The surface that the binder covered was a patch of beta sheet and its flanking helices, where hydrophobic side chains lay among charged ones. It belonged to a RelE/ParE family toxin from a type II toxin-antitoxin system of Maricaulis, possibly to just one domain of that protein.

The target had this sequence: MKVVRLSSFDRNARKAGVTEGLVADLARRLVEDPTVGDVIKGTGGVRKIRFALPGRGRSGGGRAIYLALVVEETIFLILAYKKASQEDLTAEQKKRIRALVEELKR

The binder, a 93-residue miniprotein, began as: MTELKEPSYQPLSDFVFELFKKKYPNSPVFVSIELNILDKIEKSSSKEVTVTLNVFDTISGKRYRITITFDKEKKGDKYKYIAKSYKIVEVSQ

This is the structural model for those sequences.
Amino acid sequence: MKVVRLSSFDRNARKAGVTEGLVADLARRLVEDPTVGDVIKGTGGVRKIRFALPGRGRSGGGRAIYLALVVEETIFLILAYKKASQEDLTAEQKKRIRALVEELKR
Amino acid sequence: MTELKEPSYQPLSDFVFELFKKKYPNSPVFVSIELNILDKIEKSSSKEVTVTLNVFDTISGKRYRITITFDKEKKGDKYKYIAKSYKIVEVSQ
């Protein structure tokens, strides 16, 4: 099972304060069970998973958006964000993600 | 040297993982792929295309930069991409 970090994930993970150690922990969880996250409707099979963010403010957990292609043995990390910054993907984000999913499956 | 089957996310990620595993067979790794890197490969007018990708070893925490040079060989209406050389360099944080 391969894990591929898209530049959008790296950019947003940095904004959300997601460390490389947290990304490694997330990747291990996803390799063990690629279906652990909840499917996001309208995205072509993209899932959302929670993970803990360290912080003094109890600002709470992080969210990661990923696509698991089990047959291809590949997981794409698409986005990361703080729960406090965004609860759900917007309709515009879902449209962009659906288009990206078609490229990732090619 | 091996052939890149298609300039798309899956074949490129497979190719990079295989190259990295040859040198570091026991390390789980991540590959960072820029969204526009495939366009750079396809749209290059040069007979040689060089791409650079970041690789992260999840156990050691080490970061690597892999640079691959492909020969673009015309085959009918399509191009065939043959890895001519590659270089893996550990980078500081």

All structures here were predicted, and every verdict on binding was computed from their interfaces rather than measured. The starting design had no reliable placement on the target. Replacements were always made in the binder, and each candidate was built from, and compared with, the best design so far.

Candidate 1 changed Q to Y at position 10, in the binder's first helix, and F to Y at position 56, in its second strand. Neither old residue had an identifiable partner. The pair ranked worse, and with the binder still unplaced, there were no contacts to explain why.

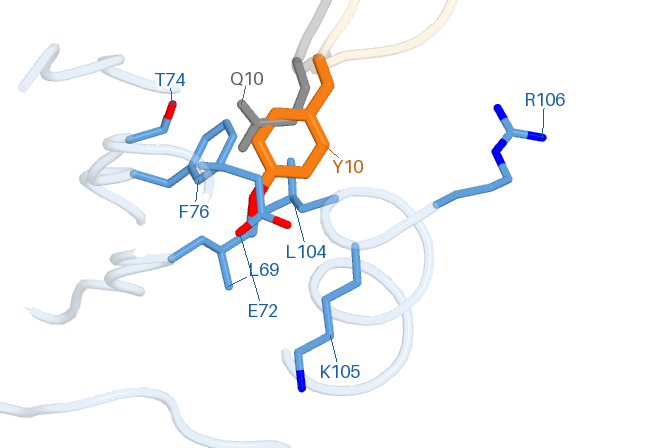
Q to Y at position 10 near target L69, E72 and F76, with the old side chain gray, the new one orange and target residues blue. Here and below, any dashes link polar atoms that lie close in one sampled model; the discussion ignores those that don't recur across predictions.

Candidate 2 changed V to Q at position 31, in the first strand, and T to D at position 58, in a loop, again with no known contacts beforehand. It underperformed in silico. The added polarity brought no dependable docking, and neither replacement could be singled out.

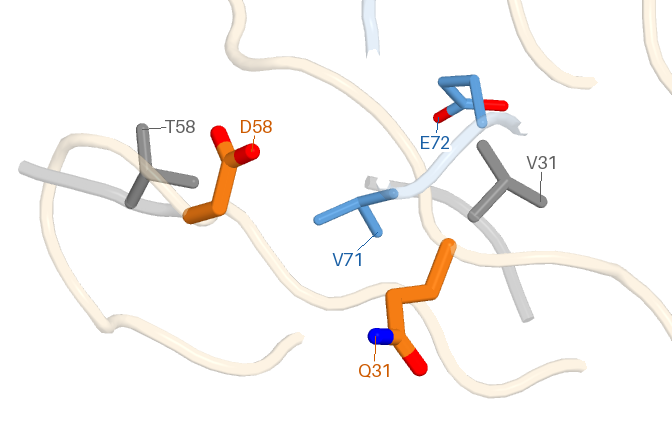
V to Q at position 31 and T to D at position 58, with target V71 and E72 and the old binder overlaid on the new pose.

Candidate 3 changed Q to E at position 10 and F to N at position 17, two first-helix residues without established partners. This was computed to be unfavorable. The binder's position remained uncertain, so the starting design stood.

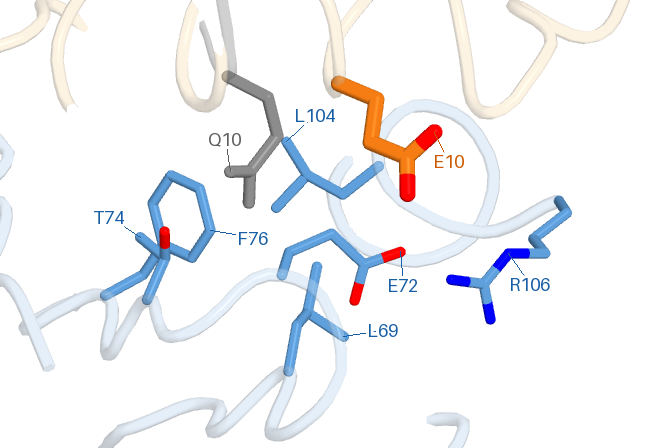
Q to E at position 10, beside target L69, E72 and F76.

Candidate 4 changed I to L at position 33, a first-strand residue with no assignable contact. It ranked better and became the best design so far. The binder now had a defined seat: L33 rested against target V4 and made backbone-to-backbone hydrogen bonds with target R5 and S7. Leucine branches one carbon farther from the backbone than isoleucine, which may have let the binder's strand lie more snugly along the target's.

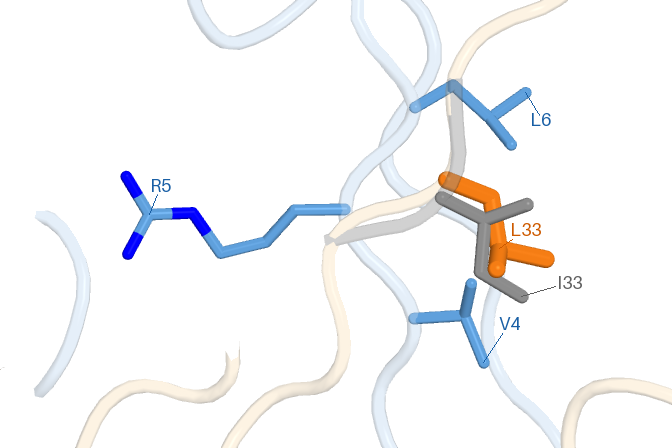
I to L at position 33, with target V4, R5 and L6.

Candidate 5 changed S to N at position 13, where the helix serine grazed target V4, and S to G at position 32, where the strand serine hydrogen-bonded to target D10. Predicted binding was far weaker, and the defined placement vanished. Glycine removes the hydroxyl and tends to loosen a strand, but the larger asparagine could also have been responsible.

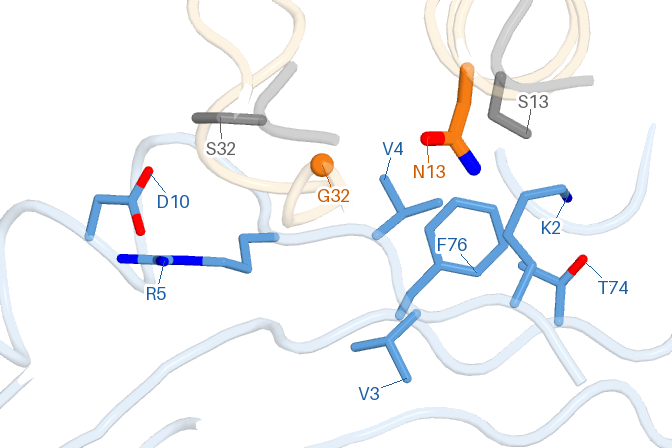
S to N at position 13 and S to G at position 32, overlaid on the earlier pose near target V4, R5 and D10.

Candidate 6 changed E to S at position 34, in the loop after the first strand, where glutamate only brushed target S7. The replacement was predicted to be deleterious. Serine found no consistent partner, and binder F30 lost touch with target V23. The acidic group may have mattered more than its faint contact suggested.

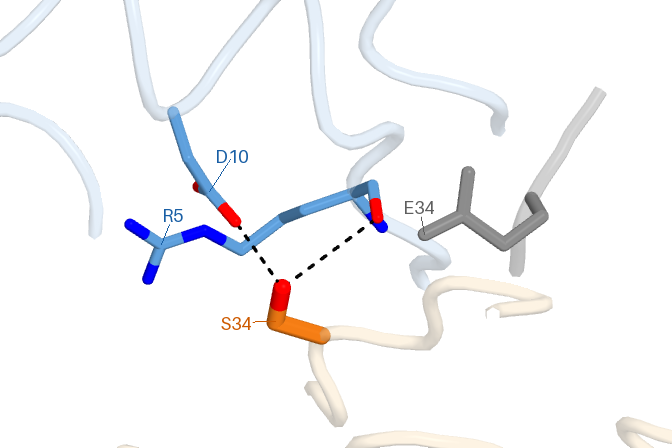
E to S at position 34, with target R5 and D10 and the old binder overlaid on the new pose.

Candidate 7 changed F to N at position 17, whose ring lay against target K2, and E to I at position 34, at the fringe of target S7. It ranked far worse and could not be placed reliably. Losing either the ring's cover over the lysine or the loop's charge might have accounted for that.

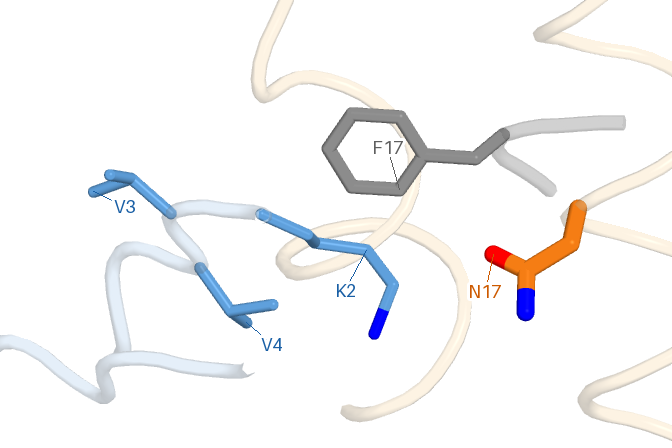
F to N at position 17, overlaid on the earlier pose beside target K2, V3 and V4.

Candidate 8 changed Y to M at position 9, where the first-helix tyrosine nestled against target F76, E103 and L104. Predicted binding was weaker, and the docking became uncertain. In this background, a flexible chain apparently could not stand in for the broad ring.

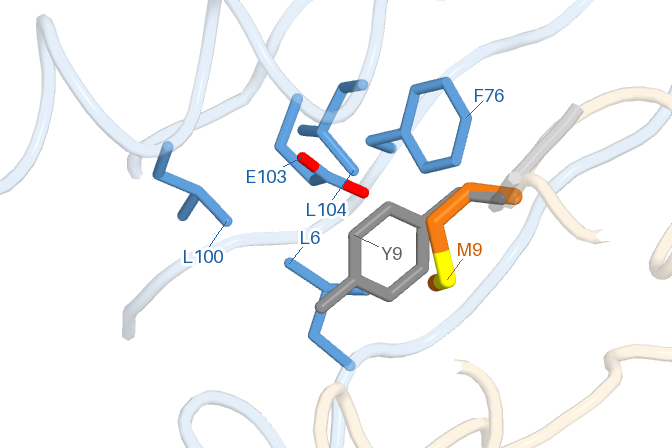
Y to M at position 9, among target F76, E103 and L104.

Candidate 9 changed Q to Y at position 10, this time alone and in a binder whose glutamine touched target L69, E72 and F76. It underperformed by a wide margin in silico, leaving no trustworthy pose. A rigid aromatic ring was probably too bulky for the space between the binder's helix and the target.

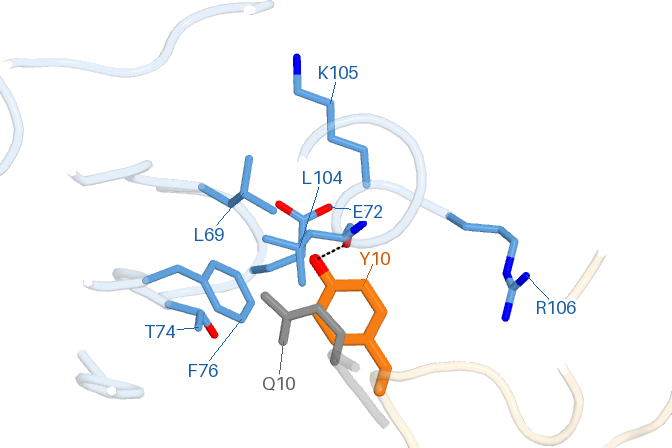
Q to Y at position 10, facing target L69, E72, T74 and F76.

Candidate 10 changed Q to H at position 10, against those same target residues, and V to P at position 31, whose backbone hydrogen-bonded to the backbone of target V3 and R5. The combination was computed to be strongly unfavorable, and the binder lost its seat. Proline lacks the amide hydrogen needed for strand pairing, making it a natural suspect, although histidine also put another ring at position 10.

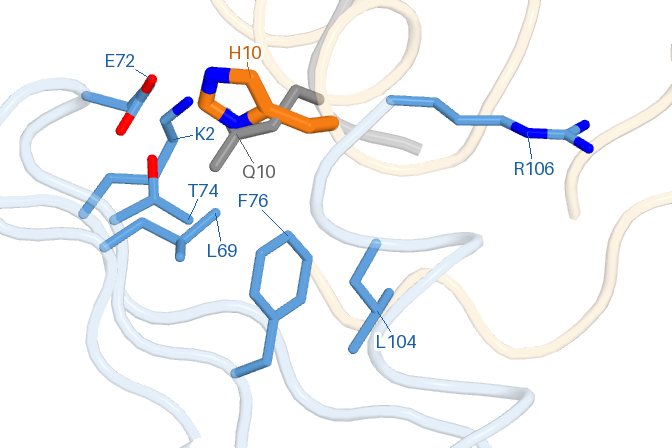
Q to H at position 10, near target L69, E72 and F76.

Candidate 11 changed E to H at position 34, which skimmed target S7, and L to F at position 35, in the second helix. That leucine contacted target L6 and L100, while its backbone hydrogen-bonded to target S7. The candidate ranked far worse, with no dependable placement. Two neighboring rings may have crowded this corner, but their effects could not be separated.

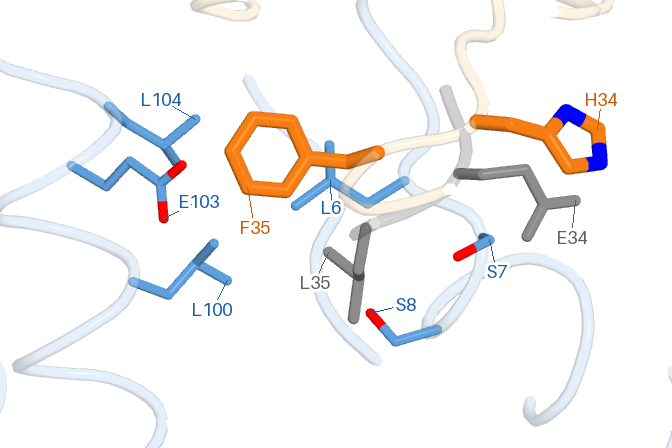
E to H at position 34 and L to F at position 35, around target L6, S7 and L100.

Candidate 12 changed F to M at position 30 and S to Y at position 32, both in the first strand. The phenylalanine had spanned target V3, R5, V23, A24 and A27, and the serine had bonded to target D10. Together the replacements were predicted to be deleterious, and the pose became unreliable. Tyrosine might not have fitted where serine did, or methionine might have been too flexible an anchor. The design with L33 alone remained ahead.

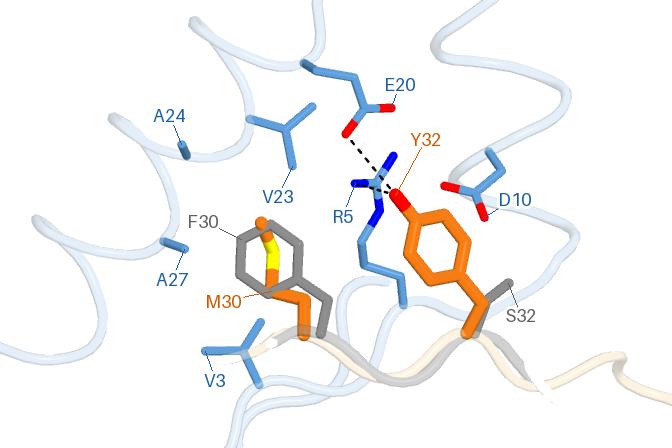
F to M at position 30 and S to Y at position 32, with target V3, R5, D10 and V23.

Candidate 13 changed Q to V at position 10, which touched target L69, E72 and F76, and F to I at position 30, which reached from target V3 and R5 across to V23, A24 and A27. Predicted binding was far stronger, and both replacements were carried forward.

Each new residue touched less: binder V10 kept target E72 and F76, and binder I30 kept target V3, R5 and A27. Elsewhere, binder F17 reached target V3 and binder S32 hydrogen-bonded to target R5. The gain came even though binder S8 stopped resting on target R106 and binder R63 approached the like charge of target R5. Compact hydrophobic side chains may have let the surfaces settle together, though neither replacement could claim the credit alone.

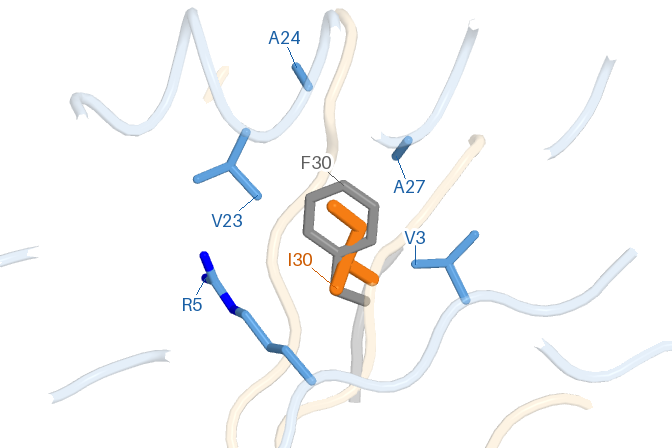
F to I at position 30, with target V3, R5, V23, A24 and A27.

Candidate 14 changed L to F at position 35 by itself. In the new best design so far, this leucine lay on target L6 and bonded through its backbone to target S7. The result ranked far worse. Phenylalanine touched target L100 instead, binder F17 left target V3 and V4, and binder S32 lost its bond to target R5. The ring seemed to have shifted the binder, with costs well beyond its own site.

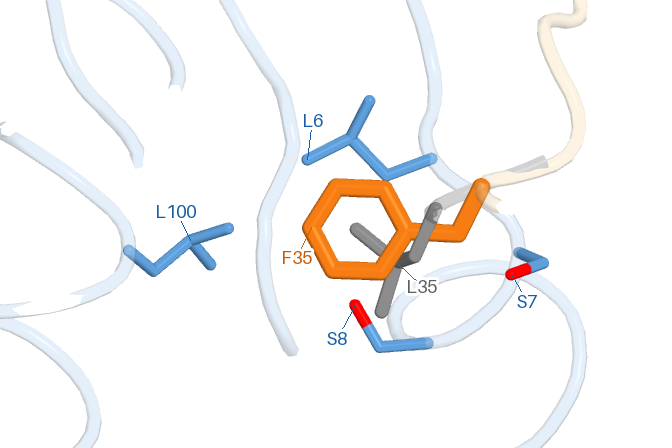
L to F at position 35, beside target L6, S7 and L100.

Candidate 15 changed Y to M at position 9, which lay against target F76, E103 and L104, and E to D at position 34, which only grazed target S7. It outperformed the best design so far in silico, and both replacements were kept.

Binder M9 held on to target F76 and L104, while binder D34 sat against target S7 and hydrogen-bonded to it. Binder L35 gained target E103 but left L6. Binder F17 also left target V4, and binder L33 lost its backbone bond to target S7. The shorter acid plausibly put its carboxylate within better reach of the serine. Methionine had ranked worse on its own, but in a different background, so its share here remained unknown.

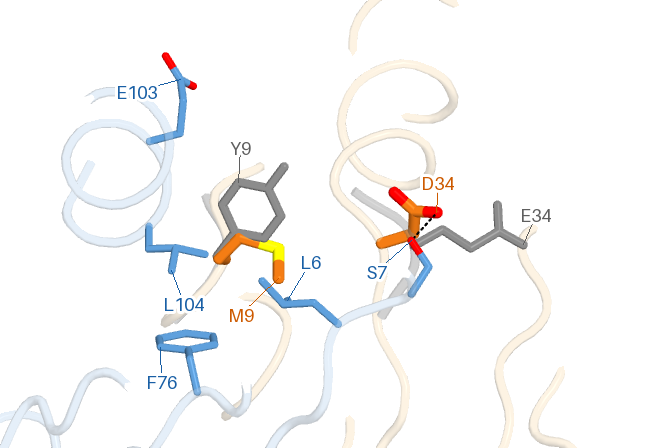
Y to M at position 9 and E to D at position 34, with target S7, F76, E103 and L104.

Candidate 16 changed I to W at position 30, where isoleucine contacted target V3, R5 and A27. This was predicted to be strongly deleterious. Tryptophan extended to target V23 and A24, and binder S13 gained a hydrogen bond to target K2. However, binder F17 lost target V3, binder S32 lost its bond to target R5, and binder T58 left target A24. The large ring probably wedged its neighbors away, so touching more of the target did not mean fitting it better.

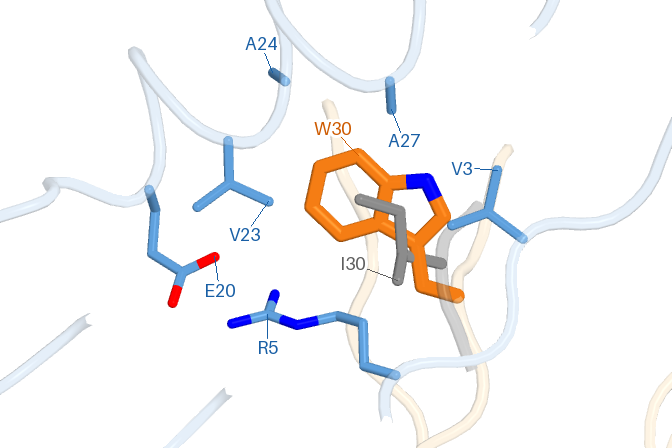
I to W at position 30, among target V3, R5, V23, A24 and A27.

Candidate 17 changed D to H at position 34, where aspartate lay against target S7 and hydrogen-bonded to it. Predicted binding was far weaker. Histidine kept both interactions, so the local contacts did not explain the drop. Binder S13 gained a bond to target K2, while binder F17 lost target V3 and binder L35 lost target E103. As with serine at this position, the missing negative charge may have mattered.

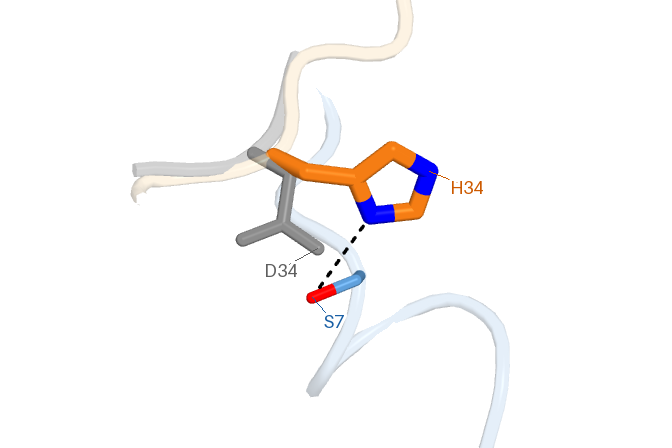
D to H at position 34, next to target S7.

The best design overall was candidate 15, which carried M9, V10, I30, L33 and D34. It ranked far better than the start, and its interface was predicted with confidence.

Its sequence was: MTELKEPSMVPLSDFVFELFKKKYPNSPVIVSLDLNILDKIEKSSSKEVTVTLNVFDTISGKRYRITITFDKEKKGDKYKYIAKSYKIVEVSQ

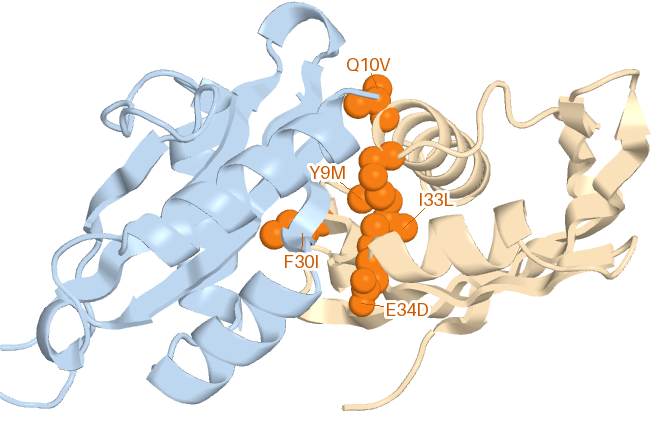
The final complex, with the target pale blue, the binder pale orange and side chains that differ from the start as orange spheres.

What the predictions favored against this target was a binder strand paired with the target's first strand, through the backbone of binder V31 and L33 to target V3 and R5. Along it, they favored a compact hydrophobic residue at position 30 against target V3, R5 and A27, serine at 32 bonding to target R5, and leucine at 33 over target V4. Just beyond, they preferred a short acid at 34 for target S7 and leucine at 35 toward target L100 and E103.

On the binder's first helix, the favored arrangement put a small hydrophobic residue at position 10 against target E72 and F76, methionine or tyrosine at 9 against target F76 and L104, depending on background, and phenylalanine at 17 over target K2 and V3. Salt bridges from binder D14 to target K2 and binder R63 to target E20 rounded out the modelled interface, as did a hydrogen bond from binder S8 to the backbone of target R106, though none was tested directly.

The predictions argued against tyrosine at position 10, tryptophan at 30, phenylalanine at 35 and giving up the acid at 34. Less certainly, since these came only in pairs, they also argued against proline or glycine in the pairing strand. Overall, they favored modest side chains that left the strand pairing and neighboring contacts intact.